Scientist: The target is 5-hydroxyisourate hydrolase: MAAPGSPLTTHVLNTAVGVPGSNMTVLLYQQDTSTAVWRLITTGVTNADGRCPGLISRELFTSGVYKLHFDTAAYWGSLGEDSFYPYVEIVFTISNPADHFHVPLLLSRFSYSTYRGS

The starting minibinder is: HHLRASSPAAIARIIDEAVEIMRNALRSGRYDIVRVEIRLVGPDNDFLLQSEIYRGDENPDRQLELLREIARANIREGDIAEIDVTLIPRQ

This is the structural model for those sequences.
Amino acid sequence: MAAPGSPLTTHVLNTAVGVPGSNMTVLLYQQDTSTAVWRLITTGVTNADGRCPGLISRELFTSGVYKLHFDTAAYWGSLGEDSFYPYVEIVFTISNPADHFHVPLLLSRFSYSTYRGS
Amino acid sequence: HHLRASSPAAIARIIDEAVEIMRNALRSGRYDIVRVEIRLVGPDNDFLLQSEIYRGDENPDRQLELLREIARANIREGDIAEIDVTLIPRQ
Repeated sequence: MAAPGSPLTTHVLNTAVGVPGSNMTVLLYQQDTSTAVWRLITTGVTNADGRCPGLISRELFTSGVYKLHFDTAAYWGSLGEDSFYPYVEIVFTISNPADHFHVPLLLSRFSYSTYRGS
Repeated sequence: HHLRASSPAAIARIIDEAVEIMRNALRSGRYDIVRVEIRLVGPDNDFLLQSEIYRGDENPDRQLELLREIARANIREGDIAEIDVTLIPRQ
């Protein structure tokens, strides 16, 4: 749900053209503390605004290490373009899951930026 | 490269310096990837920006200006800034 209180959100922006990065597959993982294995939490697809509502519920959002995986090559391929990145992954640590976190991806064919603040 | 500053004016200067380190590295032809991490932490701020640019980018100056704009827009009074620039050589 993208309602107030969503704990983790993302937004994909195509900075080459200045438009949302729509129809991109996004995977959310949490790392198992005992095995270090990535456990898949959610598979989503960005909407027309480049957003992926409902990535994780408050009930499942615990402290730990998370990874967002963005299927960037398929995105560029659907536009008839290549890219340097077969995918982009953002790894981040959540210490206080009661907060809200926004982790956007700003993407071109040969670069990316991400930022986050609370 | 590691840069650290406190005060809004000094932080803006090291952000600009980091961007120029990256620009010069990309123009030199000696590096495949330039990567930056910018952290701004203060009483009312906990901001992190991470960026990576491959040497083959058609318009790296556009991406550098975007990261400069984002970082500078997030400076707040009382912040301490830490910036790390990593240059990955061509193989």

Colleague: All structures and binding outcomes here are computer predictions, not measurements.

Scientist: What happens with G56Y and N74H in the binder?

Colleague: Loop residue Gly56 only grazes target Phe110, and Asn74 in helix 2 has no steady partner. The pair is computed to be favorable and becomes the incumbent, the best design so far. Tyr56 rests against target Phe110 and His74 against target Tyr115. Covering these aromatic rings probably helps, though either substitution could be responsible.

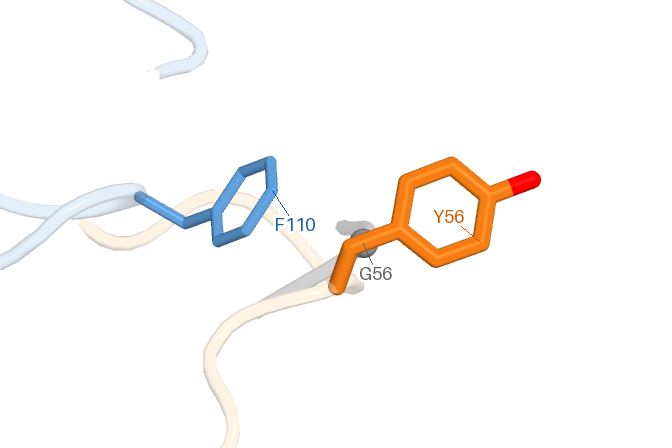
G56Y beside target Phe110, with the old side chain gray, the new one orange and the target blue. Dashes in these pictures mark polar contacts in a single prediction; the discussion ignores those that don't recur across predictions.

Scientist: And E52Q with Y54V, in binder strand 3?

Colleague: Glu52 hydrogen-bonds to target Tyr85 and lies against it and Tyr112, while Tyr54 contacts target Phe84 and Phe110. This candidate is computed to be strongly unfavorable. Most contacts survive, but Gln52 no longer packs against target Tyr112. That loss, the missing charge or valine's smaller surface could be to blame.

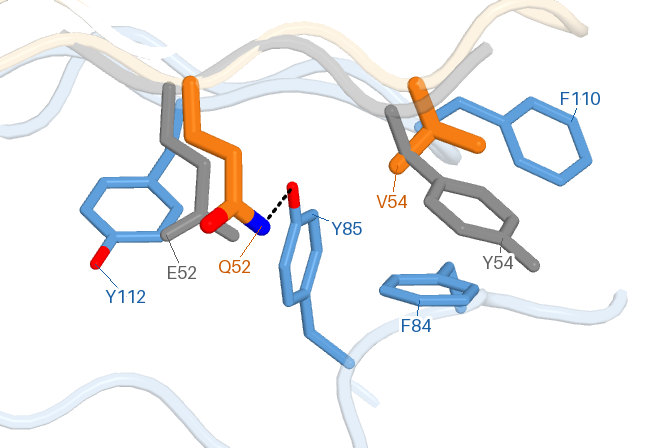
E52Q and Y54V with target Phe84, Tyr85, Phe110 and Tyr112.

Scientist: What about E52L with I53V?

Colleague: Glu52 engages those two target tyrosines, and Ile53 sits against target Ser111. The computed effect is again very unfavorable. Leu52 keeps only its backbone bond to target Tyr112, Val53 hardly reaches target Ser111, and several contacts shift elsewhere. Leucine's side chain cannot accept a hydrogen bond from a tyrosine hydroxyl, which may explain part of the cost.

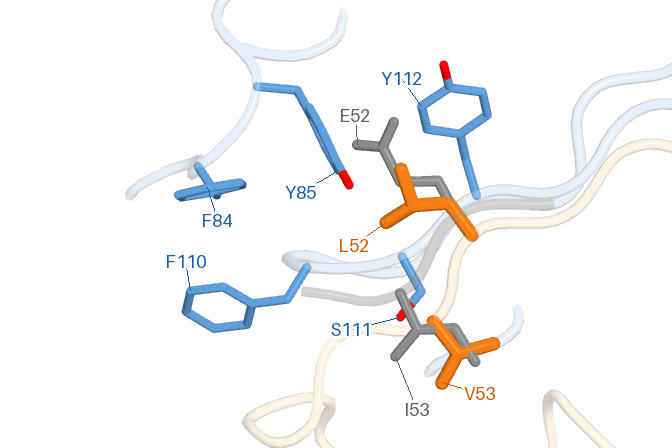
E52L and I53V near target Tyr85, Ser111 and Tyr112.

Scientist: How do L48M and D57A fare?

Colleague: Leu48 in strand 3 pairs its backbone with target Arg116 and leans on it. Loop residue Asp57 hydrogen-bonds to target Ser108 and Ser111 and touches Phe110. Together the substitutions are computed to be unfavorable. Met48 preserves leucine's contacts, whereas Ala57 cannot bond to the serines, making it the likelier cause.

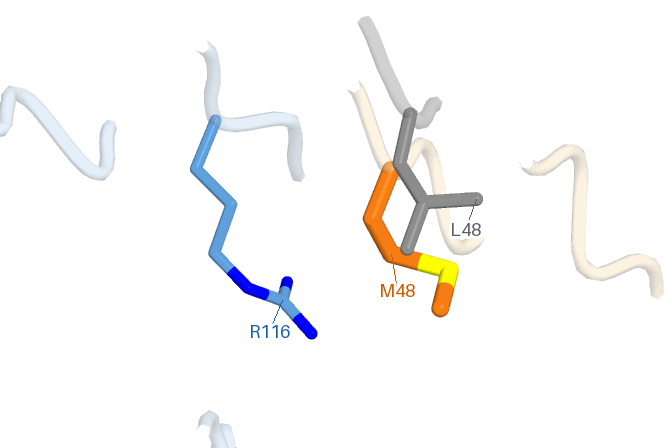
L48M beside target Arg116.

Scientist: What do I53L and Q63S do?

Colleague: Ile53 contacts target Ser111, and Gln63 in helix 2 hydrogen-bonds to target Thr15. The prediction is sharply unfavorable. Leu53 keeps its contact, but Ser63 bonds to target Ser111 instead, and binder Asp57 loses target Ser108. The shorter serine may disturb this polar network, though leucine's different branching could also matter.

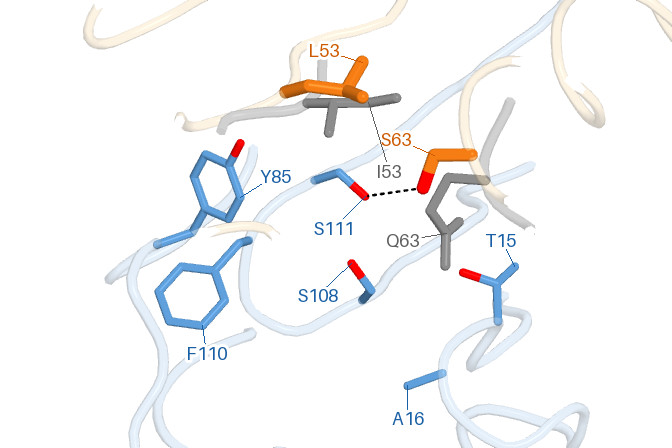
Q63S and I53L near target Thr15, Ser108 and Ser111.

Scientist: Suppose D46L, L48F, L49P and D57E come together?

Colleague: In strand 3, Asp46 skims target residues 116 to 118, Leu48 pairs with target Arg116, and Leu49 lies on target Tyr115. Asp57 holds the two target serines. This set is computed to be highly unfavorable. Glu57 keeps the serine bonds, but positions 48 and 49 only brush the target, and binder Gln50 loses its bond to target Arg116. Proline lacks a backbone NH and fits strands poorly, so it plausibly disrupts the pairing.

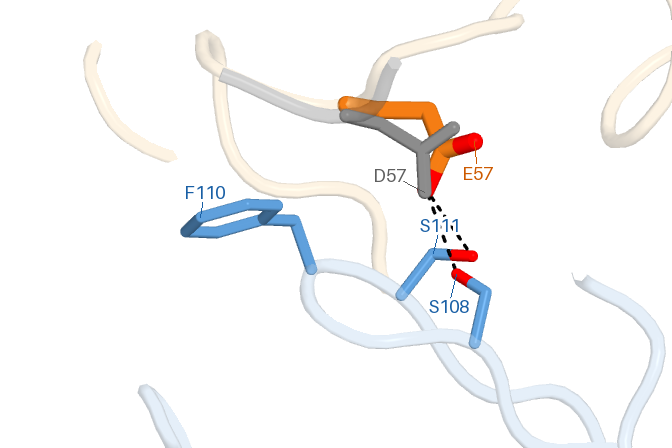
D57E, one of this candidate's substitutions, with target Ser108, Phe110 and Ser111.

Scientist: And D57E alone?

Colleague: Asp57 bonds to target Ser108 and Ser111 and rests on Phe110. By itself, the substitution is computed to be favorable and joins the incumbent. Glu57 gives up the packing but retains both serines, perhaps because its longer arm meets their hydroxyls at better angles. The previous candidate's penalty therefore seems to come from its other substitutions.

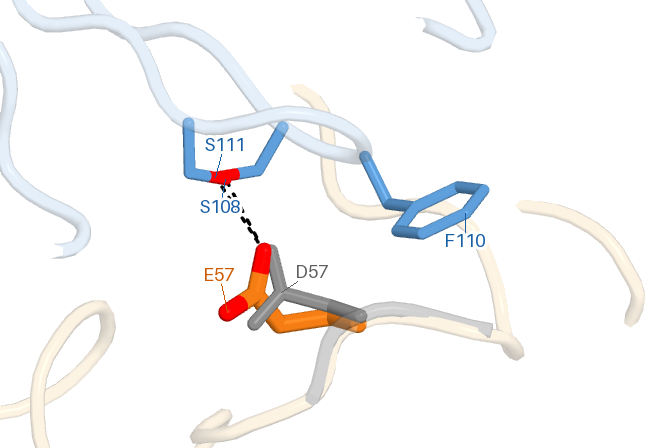
D57E with target Ser108, Phe110 and Ser111.

Scientist: What about F47L with Y54V?

Colleague: Phe47 in strand 3 lies against target Tyr115, and Tyr54 against target Phe84 and Phe110. The computed result is neutral, so the incumbent stays. Both smaller hydrophobic residues keep those partners, although binder Leu48 stops packing against target Arg116. Valine's tolerance here suggests that E52Q is the main problem in the earlier pair.

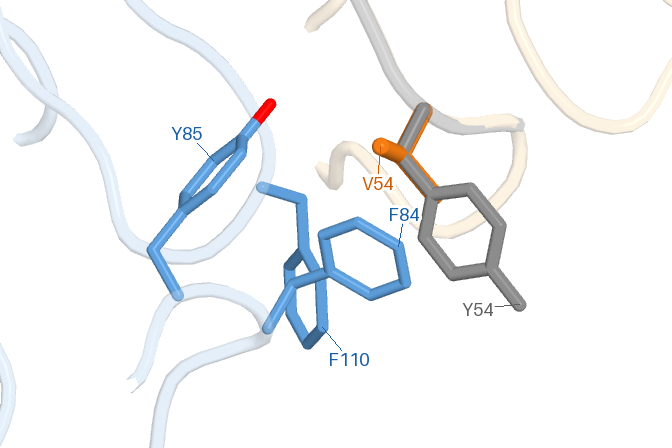
Y54V near target Phe84, Tyr85 and Phe110.

Scientist: How does a candidate with D44N, Y54H, Y56G and L66I compare?

Colleague: Loop residue Asp44 has no lasting contact, Tyr54 touches both target phenylalanines, Tyr56 covers target Phe110, and Leu66 in helix 2 meets target Thr15. The combination is computed to be favorable, and all four carry forward. His54 and Ile66 keep the same partners, Asn44 still has none, and Gly56 largely lets go. These contacts don't explain the gain, but Tyr56 appears dispensable.

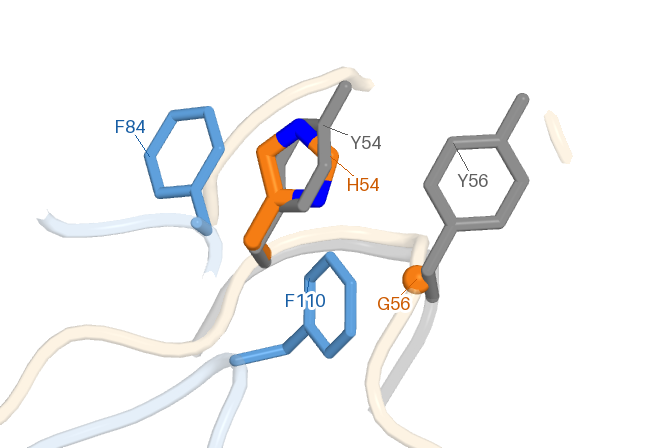
Y54H and Y56G beside target Phe84 and Phe110.

Scientist: What does E58L change?

Colleague: Loop residue Glu58 forms a salt bridge with target Arg109. Predicted binding is essentially unchanged, and the incumbent stands. Leu58 scarcely reaches the arginine, so the bridge seems to add little, as is common when water competes for the charges.

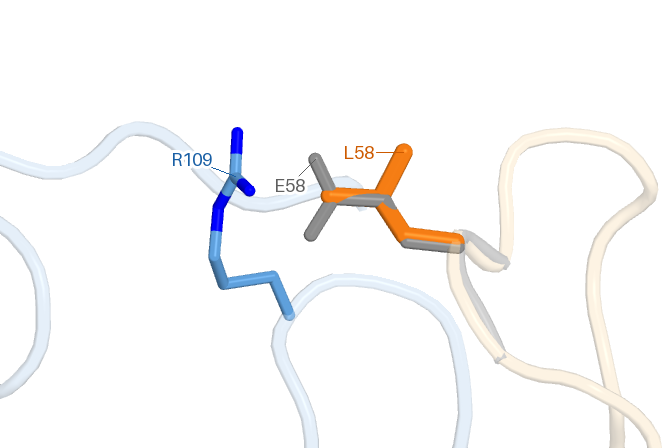
E58L beside target Arg109.

Scientist: And E52Y, I53Q, E57F and Q63Y?

Colleague: Glu52 bonds to target Tyr85, Glu57 to the target serines and Gln63 to target Thr15, while Ile53 touches target Ser111. The computation is strongly unfavorable. All those hydrogen bonds vanish. New ones form, including Gln53 to target Ser111 and Tyr63 to target Ser113, but bulky rings apparently make poor replacements for the original polar groups. No single substitution can be blamed.

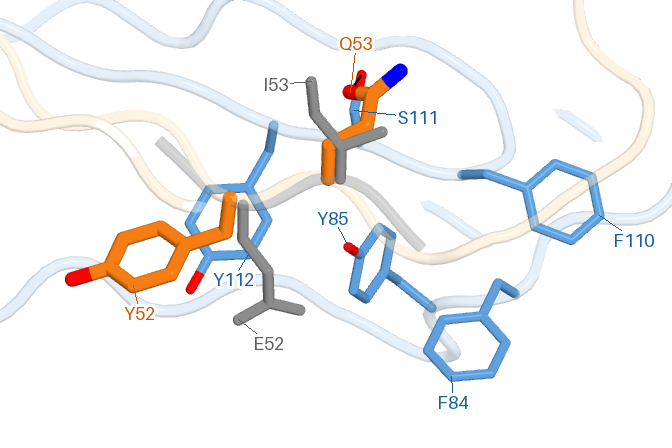
E52Y and I53Q near target Tyr85, Ser111 and Tyr112.

Scientist: What follows from F47N, L48V, E57Y and R62K?

Colleague: Phe47 contacts target Tyr115, Leu48 target Arg116, and Glu57 the target serines. Arg62 in helix 2 bonds to the backbone of target Thr15. This candidate is computed to be unfavorable by a wide margin. Val48 and Lys62 keep their partners, but Asn47 loses the packing and Tyr57 turns to target Arg109 and Phe110. Giving up both the ring contact and the serine bonds is the likely cost.

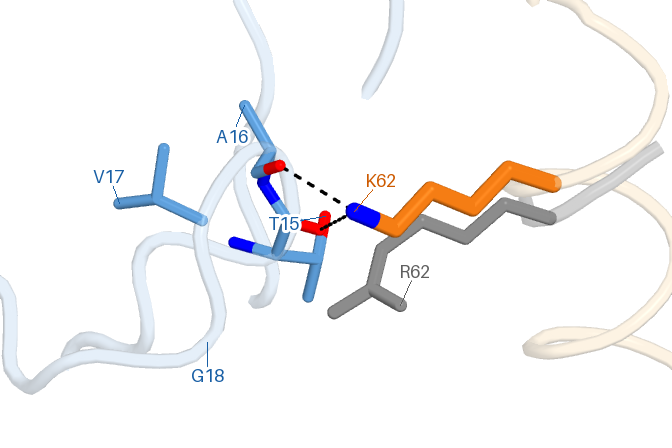
R62K beside target Thr15, Ala16, Val17 and Gly18.

Scientist: How about I53Q with H54L?

Colleague: Ile53 rests on target Ser111, and His54 on target Phe84 and Phe110. The pair comes out unfavorable in the prediction. Those contacts persist, and Leu54 adds target Tyr85, but Ile33 in binder strand 2 loses target Phe84. Leucine may fit this aromatic patch differently, though its effect isn't separated from glutamine's.

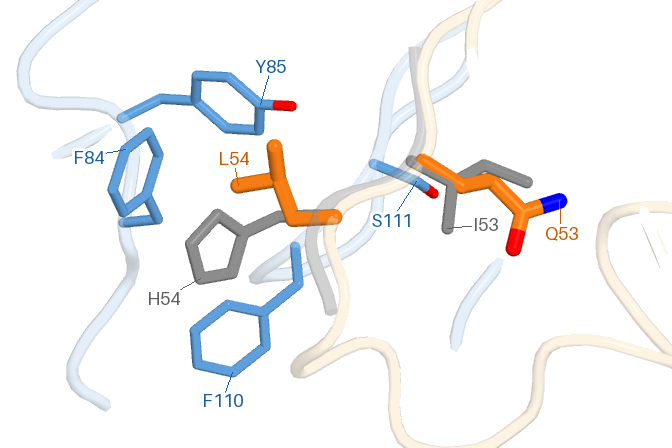
H54L and I53Q with target Phe84, Tyr85, Phe110 and Ser111.

Scientist: And N45D with I53E?

Colleague: Asn45 in strand 3 brushes target Ser118, and Ile53 meets target Ser111. These are computed to be neutral and aren't kept. Both contacts remain, while binder Leu48 loses its packing on target Arg116. Position 53 apparently needn't be hydrophobic.

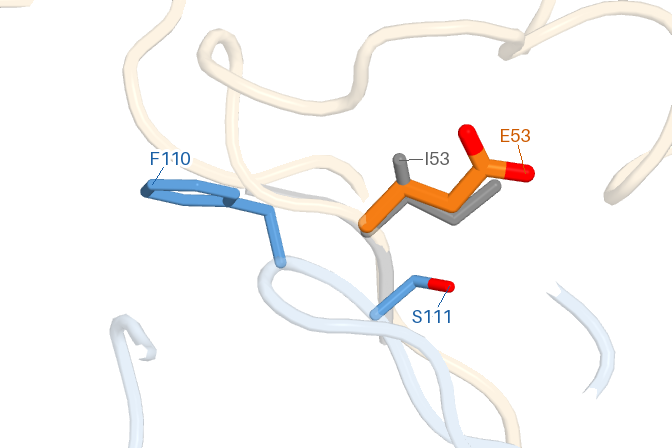
I53E near target Phe110 and Ser111.

Scientist: What does R62S do?

Colleague: Arg62 donates a hydrogen bond to the backbone of target Thr15. The prediction shows no real change, leaving the incumbent in place. Ser62 makes no stable target contact, so that bond seems expendable, perhaps because immobilizing a flexible arginine offsets its benefit.

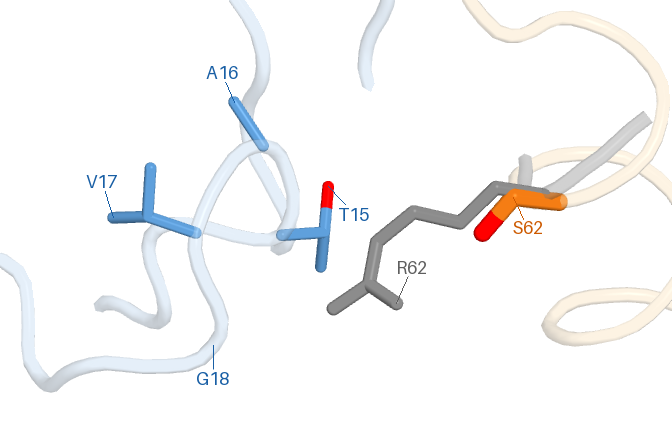
R62S beside target Thr15, Ala16, Val17 and Gly18.

Scientist: And E82D?

Colleague: Glu82 in binder strand 4 has no steady target partner. Shortening it is computed to be neutral, and it isn't adopted. Asp82 also stays clear of the target and keeps the charge, which probably explains the result.

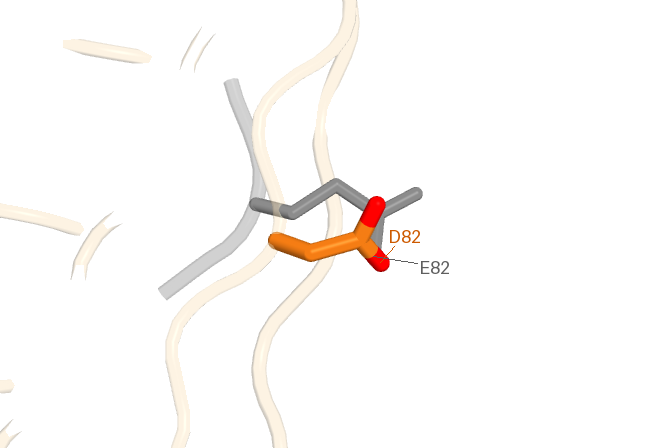
E82D, with no target residue close enough to draw.

Scientist: What about F47V, L48K, E52I and H54D?

Colleague: The original residues contact, in order, the target's Tyr115, Arg116, Tyr85 with Tyr112, and Phe84 with Phe110. The set is computed to be unfavorable. Asp54 keeps its contacts, but Val47 loses target Tyr115, Lys48 retains only its backbone bond, and Ile52 loses target Tyr85. Binder Gln50 and Ser51 also shed hydrogen bonds, suggesting a loosening along the strand.

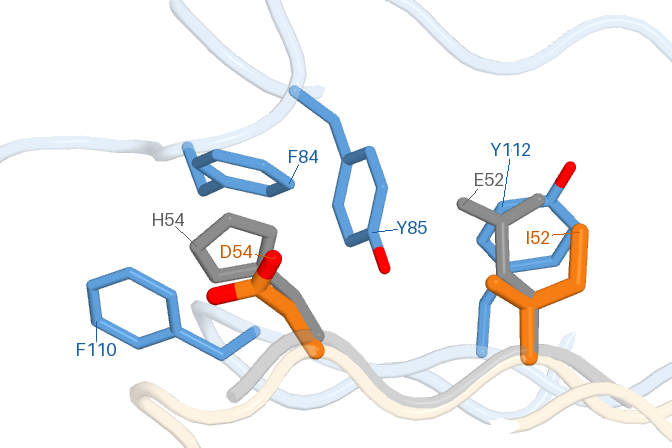
E52I and H54D with target Phe84, Tyr85, Phe110 and Tyr112.

Scientist: Which design is best overall?

Colleague: The incumbent carrying D44N, Y54H, D57E, L66I and N74H, with position 56 back to glycine. It is computed to be far more favorable than the start, and its interface is predicted with confidence: HHLRASSPAAIARIIDEAVEIMRNALRSGRYDIVRVEIRLVGPNNDFLLQSEIHRGEENPDRQLEILREIARAHIREGDIAEIDVTLIPRQ

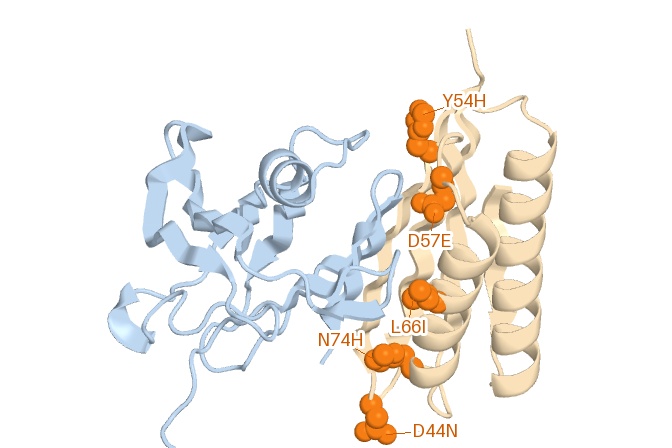
The final complex, with the target pale blue, the binder pale orange and side chains that differ from the start as orange spheres.

Scientist: So what does this target want from a binder?

Colleague: The predictions favor a strand whose backbone, at positions 48, 50, 52 and 54, pairs with target Arg116, Thr114, Tyr112 and Phe110. Around it they favor polar side chains that meet hydroxyl-bearing residues: Glu52 for target Tyr85, Gln63 for target Thr15, and Glu57 for target Ser108 and Ser111. Only Glu57's advantage is isolated by a single substitution.

They also favor covering target Tyr115 with binder Phe47, Leu49, Ile70 and His74, and placing His54 against target Phe84 and Phe110. Binder positions 58, 62 and 82 tolerate the replacements tried. The unfavorable combinations argue against proline in the pairing strand, small or polar residues at 47, replacing Glu52 or Gln63, and removing the acid at 57.